# Side-chain changes in a minibinder against a Bacteroides glycosyltransferase

The target was a glycosyltransferase family 2 protein from Bacteroides, possibly a single domain of it.

Target sequence: MTAIKSQNRLFSIVIPTWNNLAFLKLCIQSIQRNSYYNHQIIVHVNDGSDGTLEWIKKAGIDYTHSEQNIGVCFAMNMMRTKVKTDYILFLNDDMYVLPFWDKVLYDEIEKLSDNYFFLSATSIQPHTQSASTILANYGDSIETFQEDKLLKEYMNYKINDWMGATIPPNIVHRDIWDLVGGYSIGIVI

Starting binder sequence: SLLEEIVKALIQLAIKASDQLDSSEKFFDWAEKVLREKFGESPPLEEVLSRGEQIVKRVPIYAFSFS

A model of the two together, with the target as the first chain:
Amino acid sequence: MTAIKSQNRLFSIVIPTWNNLAFLKLCIQSIQRNSYYNHQIIVHVNDGSDGTLEWIKKAGIDYTHSEQNIGVCFAMNMMRTKVKTDYILFLNDDMYVLPFWDKVLYDEIEKLSDNYFFLSATSIQPHTQSASTILANYGDSIETFQEDKLLKEYMNYKINDWMGATIPPNIVHRDIWDLVGGYSIGIVI
Amino acid sequence: SLLEEIVKALIQLAIKASDQLDSSEKFFDWAEKVLREKFGESPPLEEVLSRGEQIVKRVPIYAFSFS
């Protein structure tokens, strides 16, 4: 961990999970190892009988729990009650954040004149390409993950021209989260 | 306020557009059409539309996804 010194937490990172402990551990490790700033981590555990519930309690990570899968929208609403920072970042439990990921996002936030924004990152993924992702295969399991290769190569990729909040990681101000009603709304326009 | 309602709607449209539109131009063309129909013409709407790319924005590569 090479974070610049701060005891203040910058983002509240909200991560829904559903019996996916090995990926969740790697996801959280990447936040701890690759972040520039300190963050609050909050996990919603759907079920958790694969050892997730026991692990999250032992790790002392803020969490919410449901006996069954309640879906991303309700999970996000439950986690909102634990948010203690100004920024809410939604992250999937099978994502690995890259060095300085948070500094780049926060630098973009600082360029804006107010809190009216919805920012998302481009992700790299192994088997499909979409408008918001880059196709490159660094493994699709914990056992095949090519971490060192990924960390050496990721800066070589160009982003696609896509604007819009499609997949995590994405970040909003907590007041905008409350204004839009979180991610739980069926879109009524 | 009306400004806040229009910003709310723009962000909701970005969420709805997930993986259905493949360029920012397509998204903002579509979003402008929807917002004008819903809210009519007003200074707050023009402000949101002129700032759209600052409000809903994608930033450089900072995650790997296993799936």

All structures and all shifts in binding described here were computed, and none was checked by experiment.

## Leucine in place of Glu53

Leucine in place of the binder's Glu53 was evaluated for its effect on binding, and the predicted call was neutral. Both side chains lay against the target's Met163 from the binder's third helix. The contact probably needed only a short stretch of hydrocarbon, which either residue could supply. The starting design remained the reference.

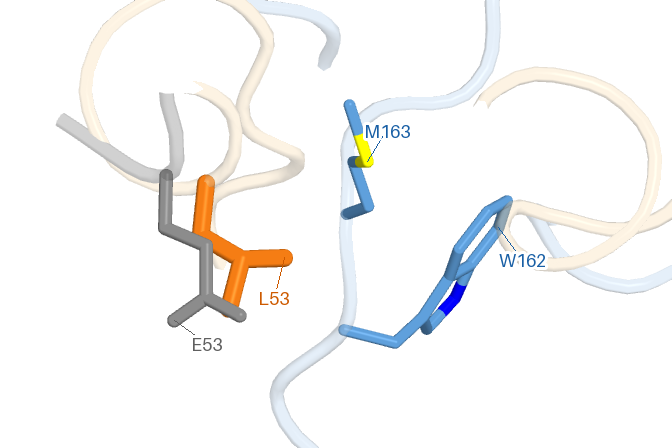
Leucine in place of binder Glu53 near target Trp162 and Met163, with the old side chain gray, the new one orange and target residues blue. In every panel, a dashed line is a polar contact in that particular model; some don't hold up in repeat predictions, and the text doesn't count them.

## Methionine in place of Ile11

By prediction, methionine in place of Ile11, in the binder's first helix, made binding no different. Isoleucine had rested on the target's Phe118, and the longer, flexible methionine also reached Phe117 and Ile176. Either hydrophobic residue seemed to suit this patch, and the change was not kept.

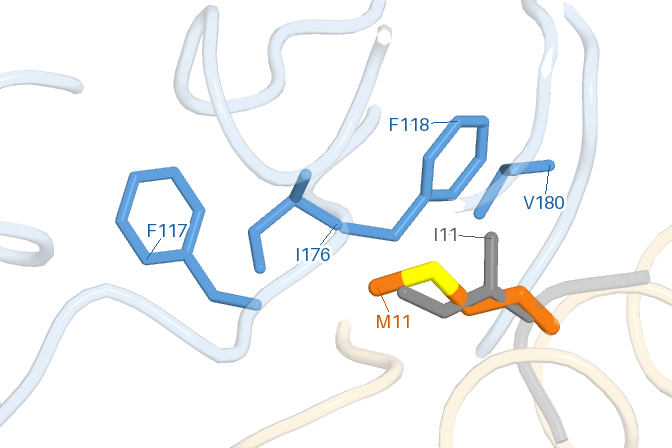
Methionine in place of binder Ile11, with target Phe117, Phe118, Ile176 and Val180.

## Lysine in place of Leu21

The computed verdict on lysine in place of the binder's Leu21 was essentially unaffected binding. Leucine had leaned from a loop onto the target's Trp162, whereas lysine only grazed Ile167. The binder's Phe27 also left Trp162, which suggested that this hydrophobic contact was dispensable. The reference stood.

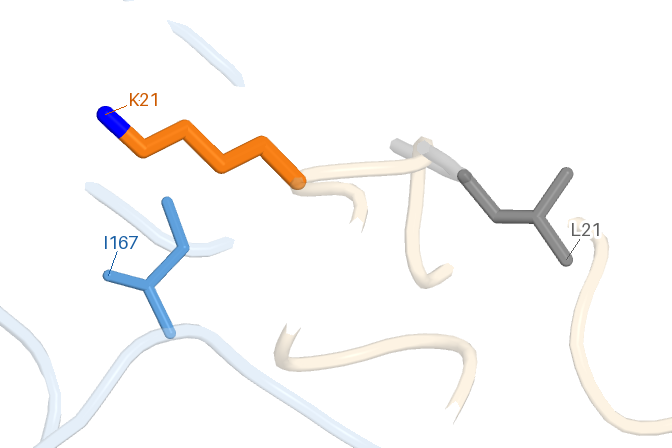
Lysine in place of binder Leu21 near target Ile167, with the old binder superimposed on the new pose.

## Glutamine in place of Ala63

In the modelled complex, glutamine in place of the binder's Ala63 was an affinity-neutral change. Alanine, in the second strand, had touched the target's Pro169 and paired through its backbone with Ile124. Glutamine kept both interactions, hydrogen-bonded to the target's Ser123 and Thr122, and reached Met95 and Val97. The cost of taking an amide out of water may have offset these gains. Alanine was retained.

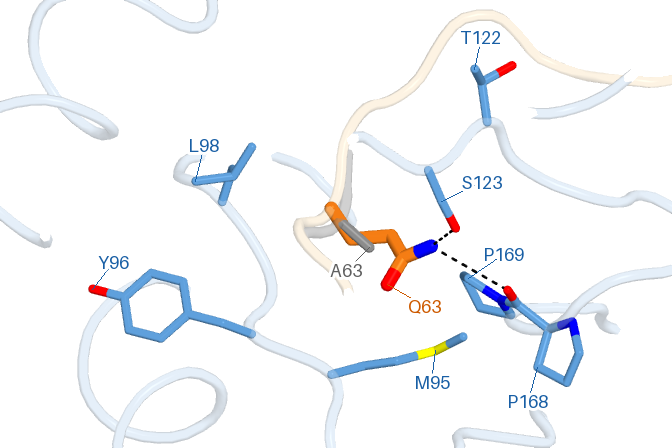
Glutamine in place of binder Ala63, with target residues including Met95, Thr122, Ser123 and Pro169.

## Glycine in place of Ile15

Glycine in place of the binder's Ile15 was assessed, and the predicted effect on binding was favorable. In the first helix, isoleucine had only brushed the target's Ile187, and glycine only brushed Ile189. Elsewhere, the binder's Arg58 gained a hydrogen bond to the backbone of the target's Ala121. Glycine usually destabilizes a helix, but shedding bulk here may have let the binder settle more comfortably. This variant became the reference.

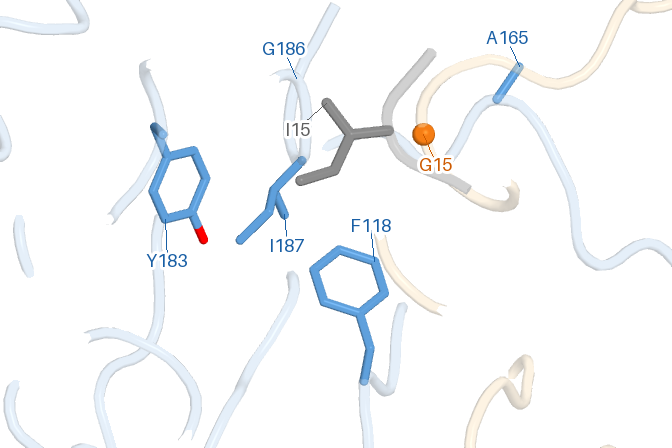
Glycine in place of binder Ile15, with target Phe118, Ala165, Tyr183, Gly186 and Ile187.

## Glutamate in place of Lys8, tyrosine in place of Lys16 and histidine in place of Ser67

Together, glutamate in place of the binder's Lys8, tyrosine in place of Lys16 and histidine in place of Ser67 were predicted to make binding weaker. In the first helix, Glu8 kept lysine's contact with the target's Val180 but lost Leu179, while Tyr16 barely reached the target's Ile187. At the binder's C terminus, histidine gave up serine's hydrogen bonds to the target's Asp94 and Gln125. That loss was a plausible cause, although no change was tested alone. All three were discarded.

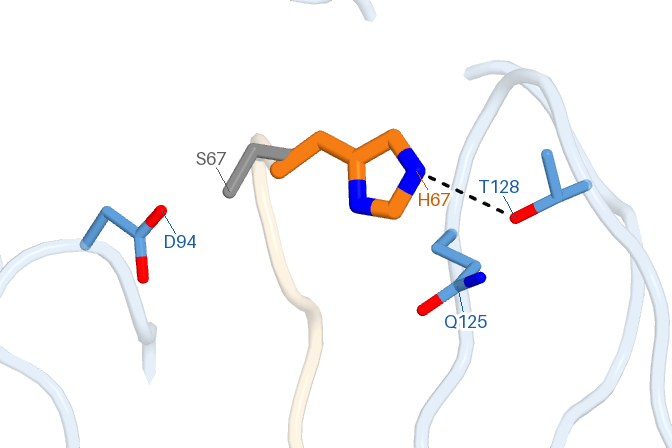
Histidine in place of binder Ser67, with target Asp94, Gln125 and Thr128.

## Tyrosine in place of Gly15

For tyrosine in place of the binder's Gly15, the calculation pointed to poorer binding. The ring settled against the target's Gly186, where glycine had made no real contact, but the binder's Arg58 lost its bond to the target's Ala121 backbone. Since both isoleucine and tyrosine fared worse than glycine, bulk at this position appeared to be a liability. Gly15 stayed.

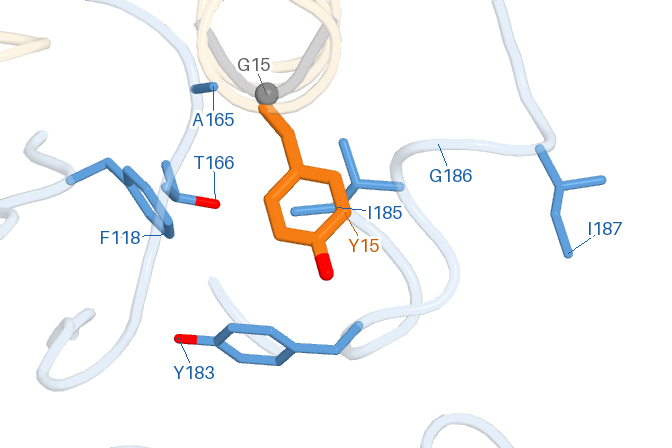
Tyrosine in place of binder Gly15, with target residues including Phe118, Tyr183, Gly186 and Ile187.

## Valine in place of Asp22

The variant with valine in place of the binder's Asp22 had reduced affinity in the model. Both loop residues merely skimmed the target's Ala131 and Trp162, so the contacts did not explain the result. Aspartate often stabilizes turns, a role that branched valine fills poorly. The change was dropped.

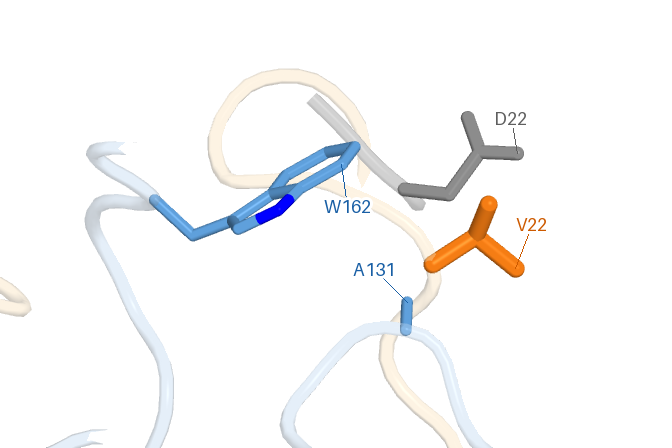
Valine in place of binder Asp22, with target Ala131 and Trp162.

## Methionine in place of Leu3, glycine in place of Ala14 and asparagine in place of Asp22

Methionine in place of the binder's Leu3, glycine in place of Ala14 and asparagine in place of Asp22 were evaluated together, and the predicted call was strongly unfavorable. Leu3 had rested on the target's Tyr116, Ala14 had lain near target residues Gly164 to Thr166, and Asp22 near Ala131 and Trp162. The variant could not be placed reliably on the target, so its contacts were unknown. Adjacent glycines at 14 and 15 might have loosened the first helix, but the other changes could also have contributed. The reference was unchanged.

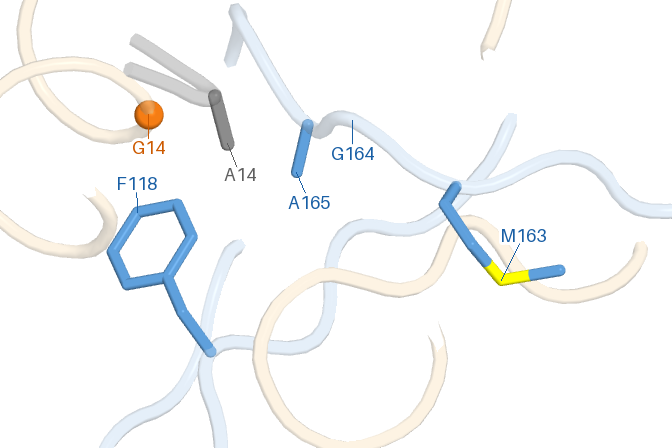
Glycine in place of binder Ala14, with target Phe118, Met163, Gly164 and Ala165.

## Glycine in place of Ser18

Glycine in place of the binder's Ser18 was expected to leave binding about the same. Serine, late in the first helix, had made no lasting contact, and glycine just approached the target's Met163 and Gly164. The binder's Asp19 and Ser24 gained hydrogen bonds to the target's Ser130 and Trp162, respectively, without evident benefit. Serine was kept.

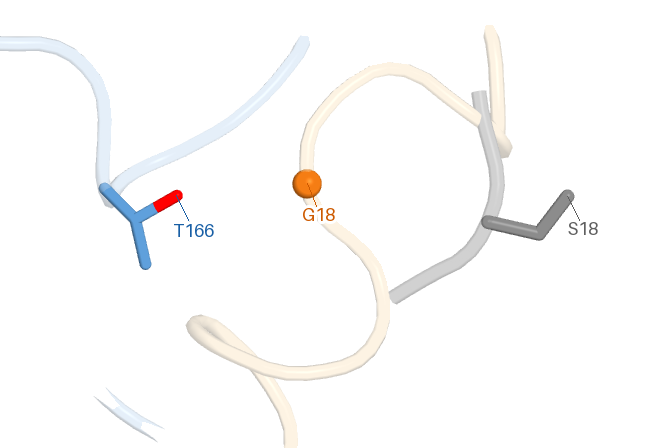
Glycine in place of binder Ser18 near target Thr166, with the old binder superimposed on the new pose.

## Lysine in place of Glu4, alanine in place of Ser24 and lysine in place of Ile61

The predicted result of lysine in place of the binder's Glu4, alanine in place of Ser24 and lysine in place of Ile61 was poorer binding. Lys4 held on to the target's Tyr116 but not Leu179. Ala24 traded serine's hydrogen bond to the target's Asp161 for contact with Trp162.

In the binder's second strand, Ile61 had sat among the target's Trp101, Val104, Leu105 and Ala121, with a backbone bond to Thr122. Lysine lost these interactions and bonded instead to the backbone of the target's Met155 and Tyr157. A charge would suit that nonpolar site badly, though its effect was not isolated. None of the changes was carried forward.

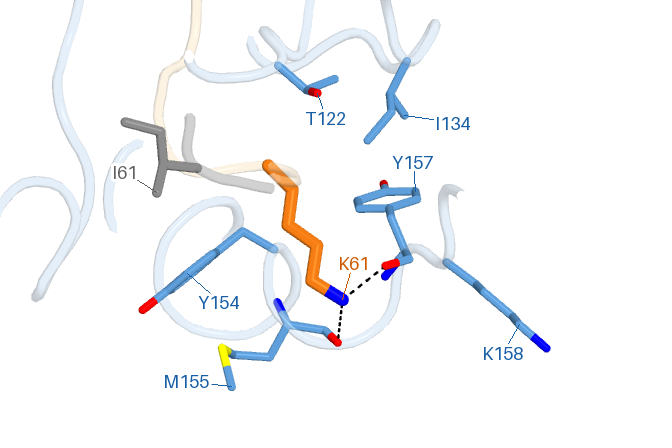
Lysine in place of binder Ile61, with target residues including Thr122, Met155 and Tyr157 and the old binder superimposed on the new pose.

## Tryptophan in place of Ser65

Tryptophan in place of the binder's Ser65 was, by computation, an affinity-neutral change. It preserved serine's contacts with the target's Met95 and Gln125 and the backbone pairing with Ile124. It also hydrogen-bonded to the target's Asp94 and spread over Ser123 and Ile167. This strand position evidently had room for a large ring but gained little from it, and the reference stood.

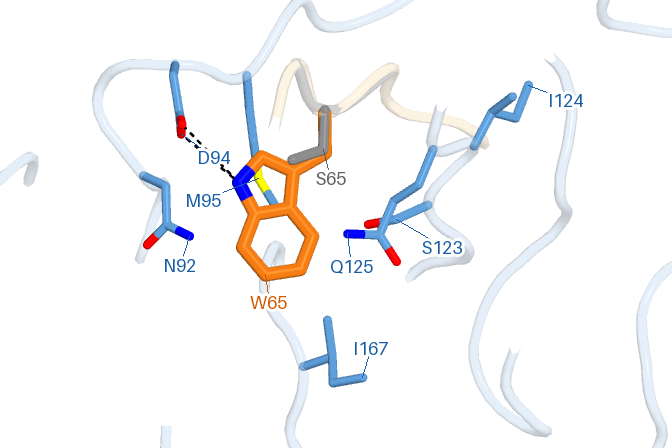
Tryptophan in place of binder Ser65, with target residues including Asp94, Met95, Ser123, Gln125 and Ile167.

## Glycine in place of Ile61

When glycine in place of the binder's Ile61 was evaluated, the predicted call was favorable. Glycine gave up the packing against the target's Trp101, Val104, Leu105 and Ala121 but, unlike lysine, kept the backbone bond to Thr122. Nearby, the binder's Lys57 came to rest on the target's Glu108, and Arg58 bonded to the backbone of the target's Ser132. A flexible residue without a side chain may have eased the fit of the binder's strands. This variant became the reference.

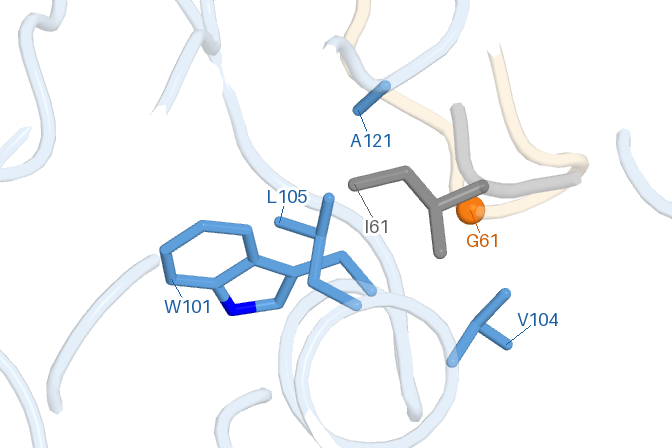
Glycine in place of binder Ile61, with target Trp101, Val104, Leu105 and Ala121.

## Lysine in place of Leu21, asparagine in place of Lys57 and lysine in place of Phe64

On this prediction, lysine in place of the binder's Leu21, asparagine in place of Lys57 and lysine in place of Phe64 made binding far weaker. Lys21 lost a backbone bond to the target's Trp162. Asn57 kept the first strand paired with the target's Phe118 and Ser120 but forfeited the salt bridge to Glu108.

Phe64 had filled a pocket formed by the target's Ile124, Pro126, Tyr138, Phe145 and Leu150. Lysine bonded to the backbone of the target's Gly139 but no longer touched Ile124 or Pro126, and it brought a charge into hydrophobic surroundings. Because Lys21 alone had been neutral in the starting design, suspicion fell on the other two changes, which could not be separated. The variant was set aside.

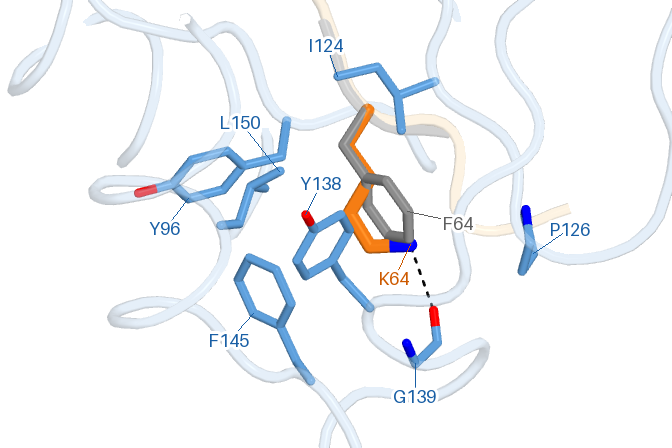
Lysine in place of binder Phe64, with target residues including Ile124, Pro126, Tyr138, Phe145 and Leu150.

## Phenylalanine in place of Asp19, alanine in place of Gly52 and aspartate in place of Pro60

The computed verdict on phenylalanine in place of the binder's Asp19, alanine in place of Gly52 and aspartate in place of Pro60 was improved binding. At the end of the first helix, Phe19 met the target's Tyr183, where aspartate had found no steady partner. Position 52 stayed clear of the target, though alanine generally steadies a helix better than glycine. Between the strands, Asp60 largely gave up proline's contacts with the target's Val104 and Ile159.

The binder's Ile11 also gained contact with the target's Tyr116, Phe117 and Ile176, while its Leu3 left Tyr116. No single change could be credited, and all three passed into the new reference.

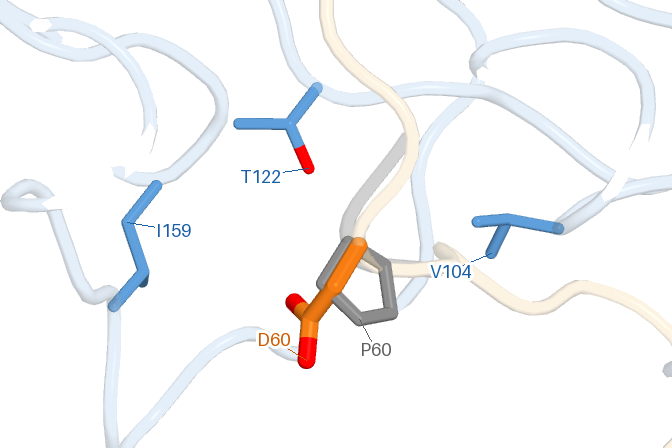
Aspartate in place of binder Pro60, with target Val104, Thr122 and Ile159.

## Glycine in place of Ala17, glutamate in place of Phe19 and phenylalanine in place of Trp30

In the model, the variant with glycine in place of the binder's Ala17, glutamate in place of Phe19 and phenylalanine in place of Trp30 had greatly reduced affinity. Position 17 lost the target's Thr166, position 19 lost Tyr183, and the binder's Ile11 slipped off the target's Tyr116 and Phe117. Trp30, in the second helix, had made no steady target contact, and phenylalanine only grazed Ile189. The smaller ring may have supported the binder's own fold less well. The reference was retained.

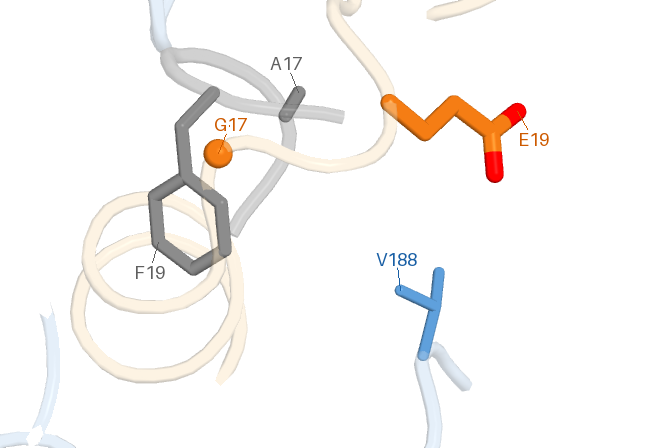
Glutamate in place of binder Phe19 and glycine in place of Ala17, with target Val188 and the old binder superimposed on the new pose.

## Glycine in place of Ala17, glutamate in place of Phe19 and glutamate in place of Pro44

Glycine in place of the binder's Ala17 and glutamate in place of Phe19 were next evaluated with glutamate in place of Pro44, and the predicted call was neutral. The contacts of positions 17 and 19 with the target's Thr166 and Tyr183 were again lost, although the binder's Ala14 gained a backbone bond to Thr166. Position 44, in the third helix, stayed away from the target.

The comparison implicated the replacement of Trp30 in the preceding variant's large loss, unless Glu44 was compensating here. It also suggested that Phe19 was not essential. The changes were not adopted.

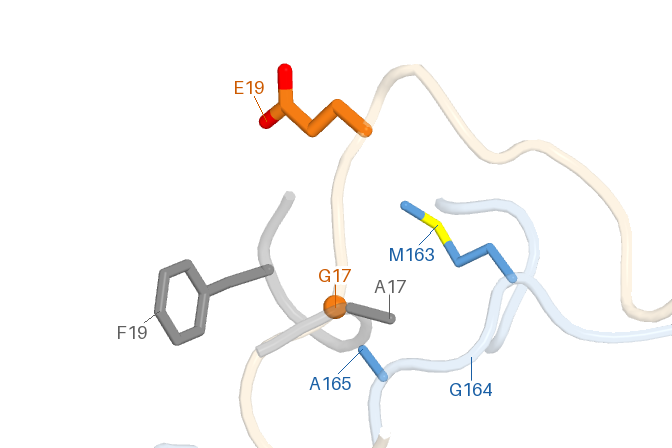
Glutamate in place of binder Phe19 and glycine in place of Ala17, with target Met163, Gly164 and Ala165 and the old binder superimposed on the new pose.

## Valine in place of Arg58

Valine in place of the binder's Arg58 was predicted to make binding weaker. From the first strand, arginine had hydrogen-bonded to the target's Thr122 and lain along Ile159, Trp162 and Ala165. Valine kept much of the packing and gained a backbone bond to Trp162, but lost the bond to Thr122 and the reach to Ala165. The site seemed to prefer a long side chain with a polar tip, and Arg58 stayed.

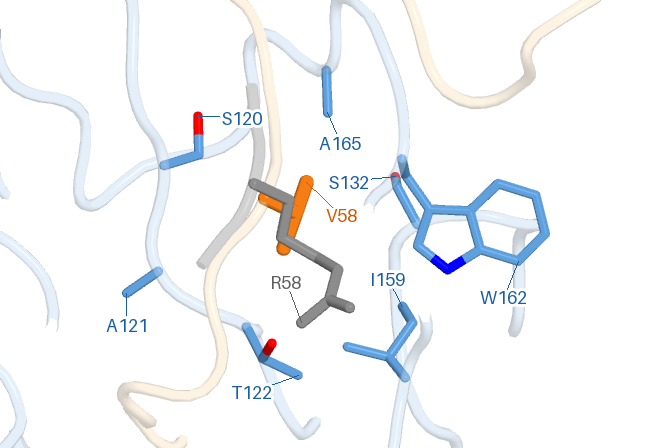
Valine in place of binder Arg58, with target residues including Ser120, Thr122, Ile159, Trp162 and Ala165.

## The resulting design

The best design carried glycine in place of Ile15 and of Ile61, phenylalanine in place of Asp19, alanine in place of Gly52 and aspartate in place of Pro60. It was predicted to bind far better than the starting design, with a confidently modelled interface.

Final binder sequence: SLLEEIVKALIQLAGKASFQLDSSEKFFDWAEKVLREKFGESPPLEEVLSRAEQIVKRVDGYAFSFS

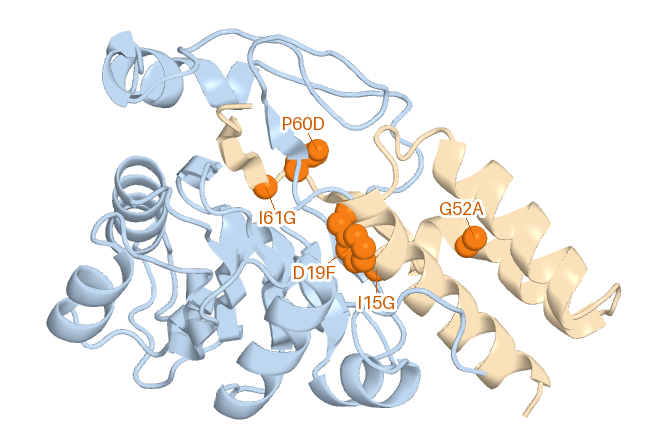
The whole final complex, with the target pale blue, the binder pale orange and side chains that differ from the start as orange spheres.

## What this target wants from a binder

The predictions favored a binder whose strands paired with the target's backbone, at Phe118, Ser120, Thr122 and Ile124 on one side and Tyr96 and Leu98 on the other. Along those strands, a long hydrogen-bonding side chain at binder position 58 had the most direct support. The models also kept Lys57 against the target's Glu108, Phe64 in the pocket around Phe145, and Ser67 bonded to Asp94, although these were changed only in combinations. Binder Val59, Tyr62 and Phe66 supplied further hydrophobic packing but were never varied.

In the binder's first helix, the predictions favored a hydrophobic residue at position 11, facing the target's Phe118. They preferred glycine at positions 15 and 61, while larger side chains at 63 and 65 added contacts without predicted benefit. They argued against bulk at 15 and valine in place of Asp22, and more tentatively against lysine at 61 or 64 and a smaller ring in place of Trp30.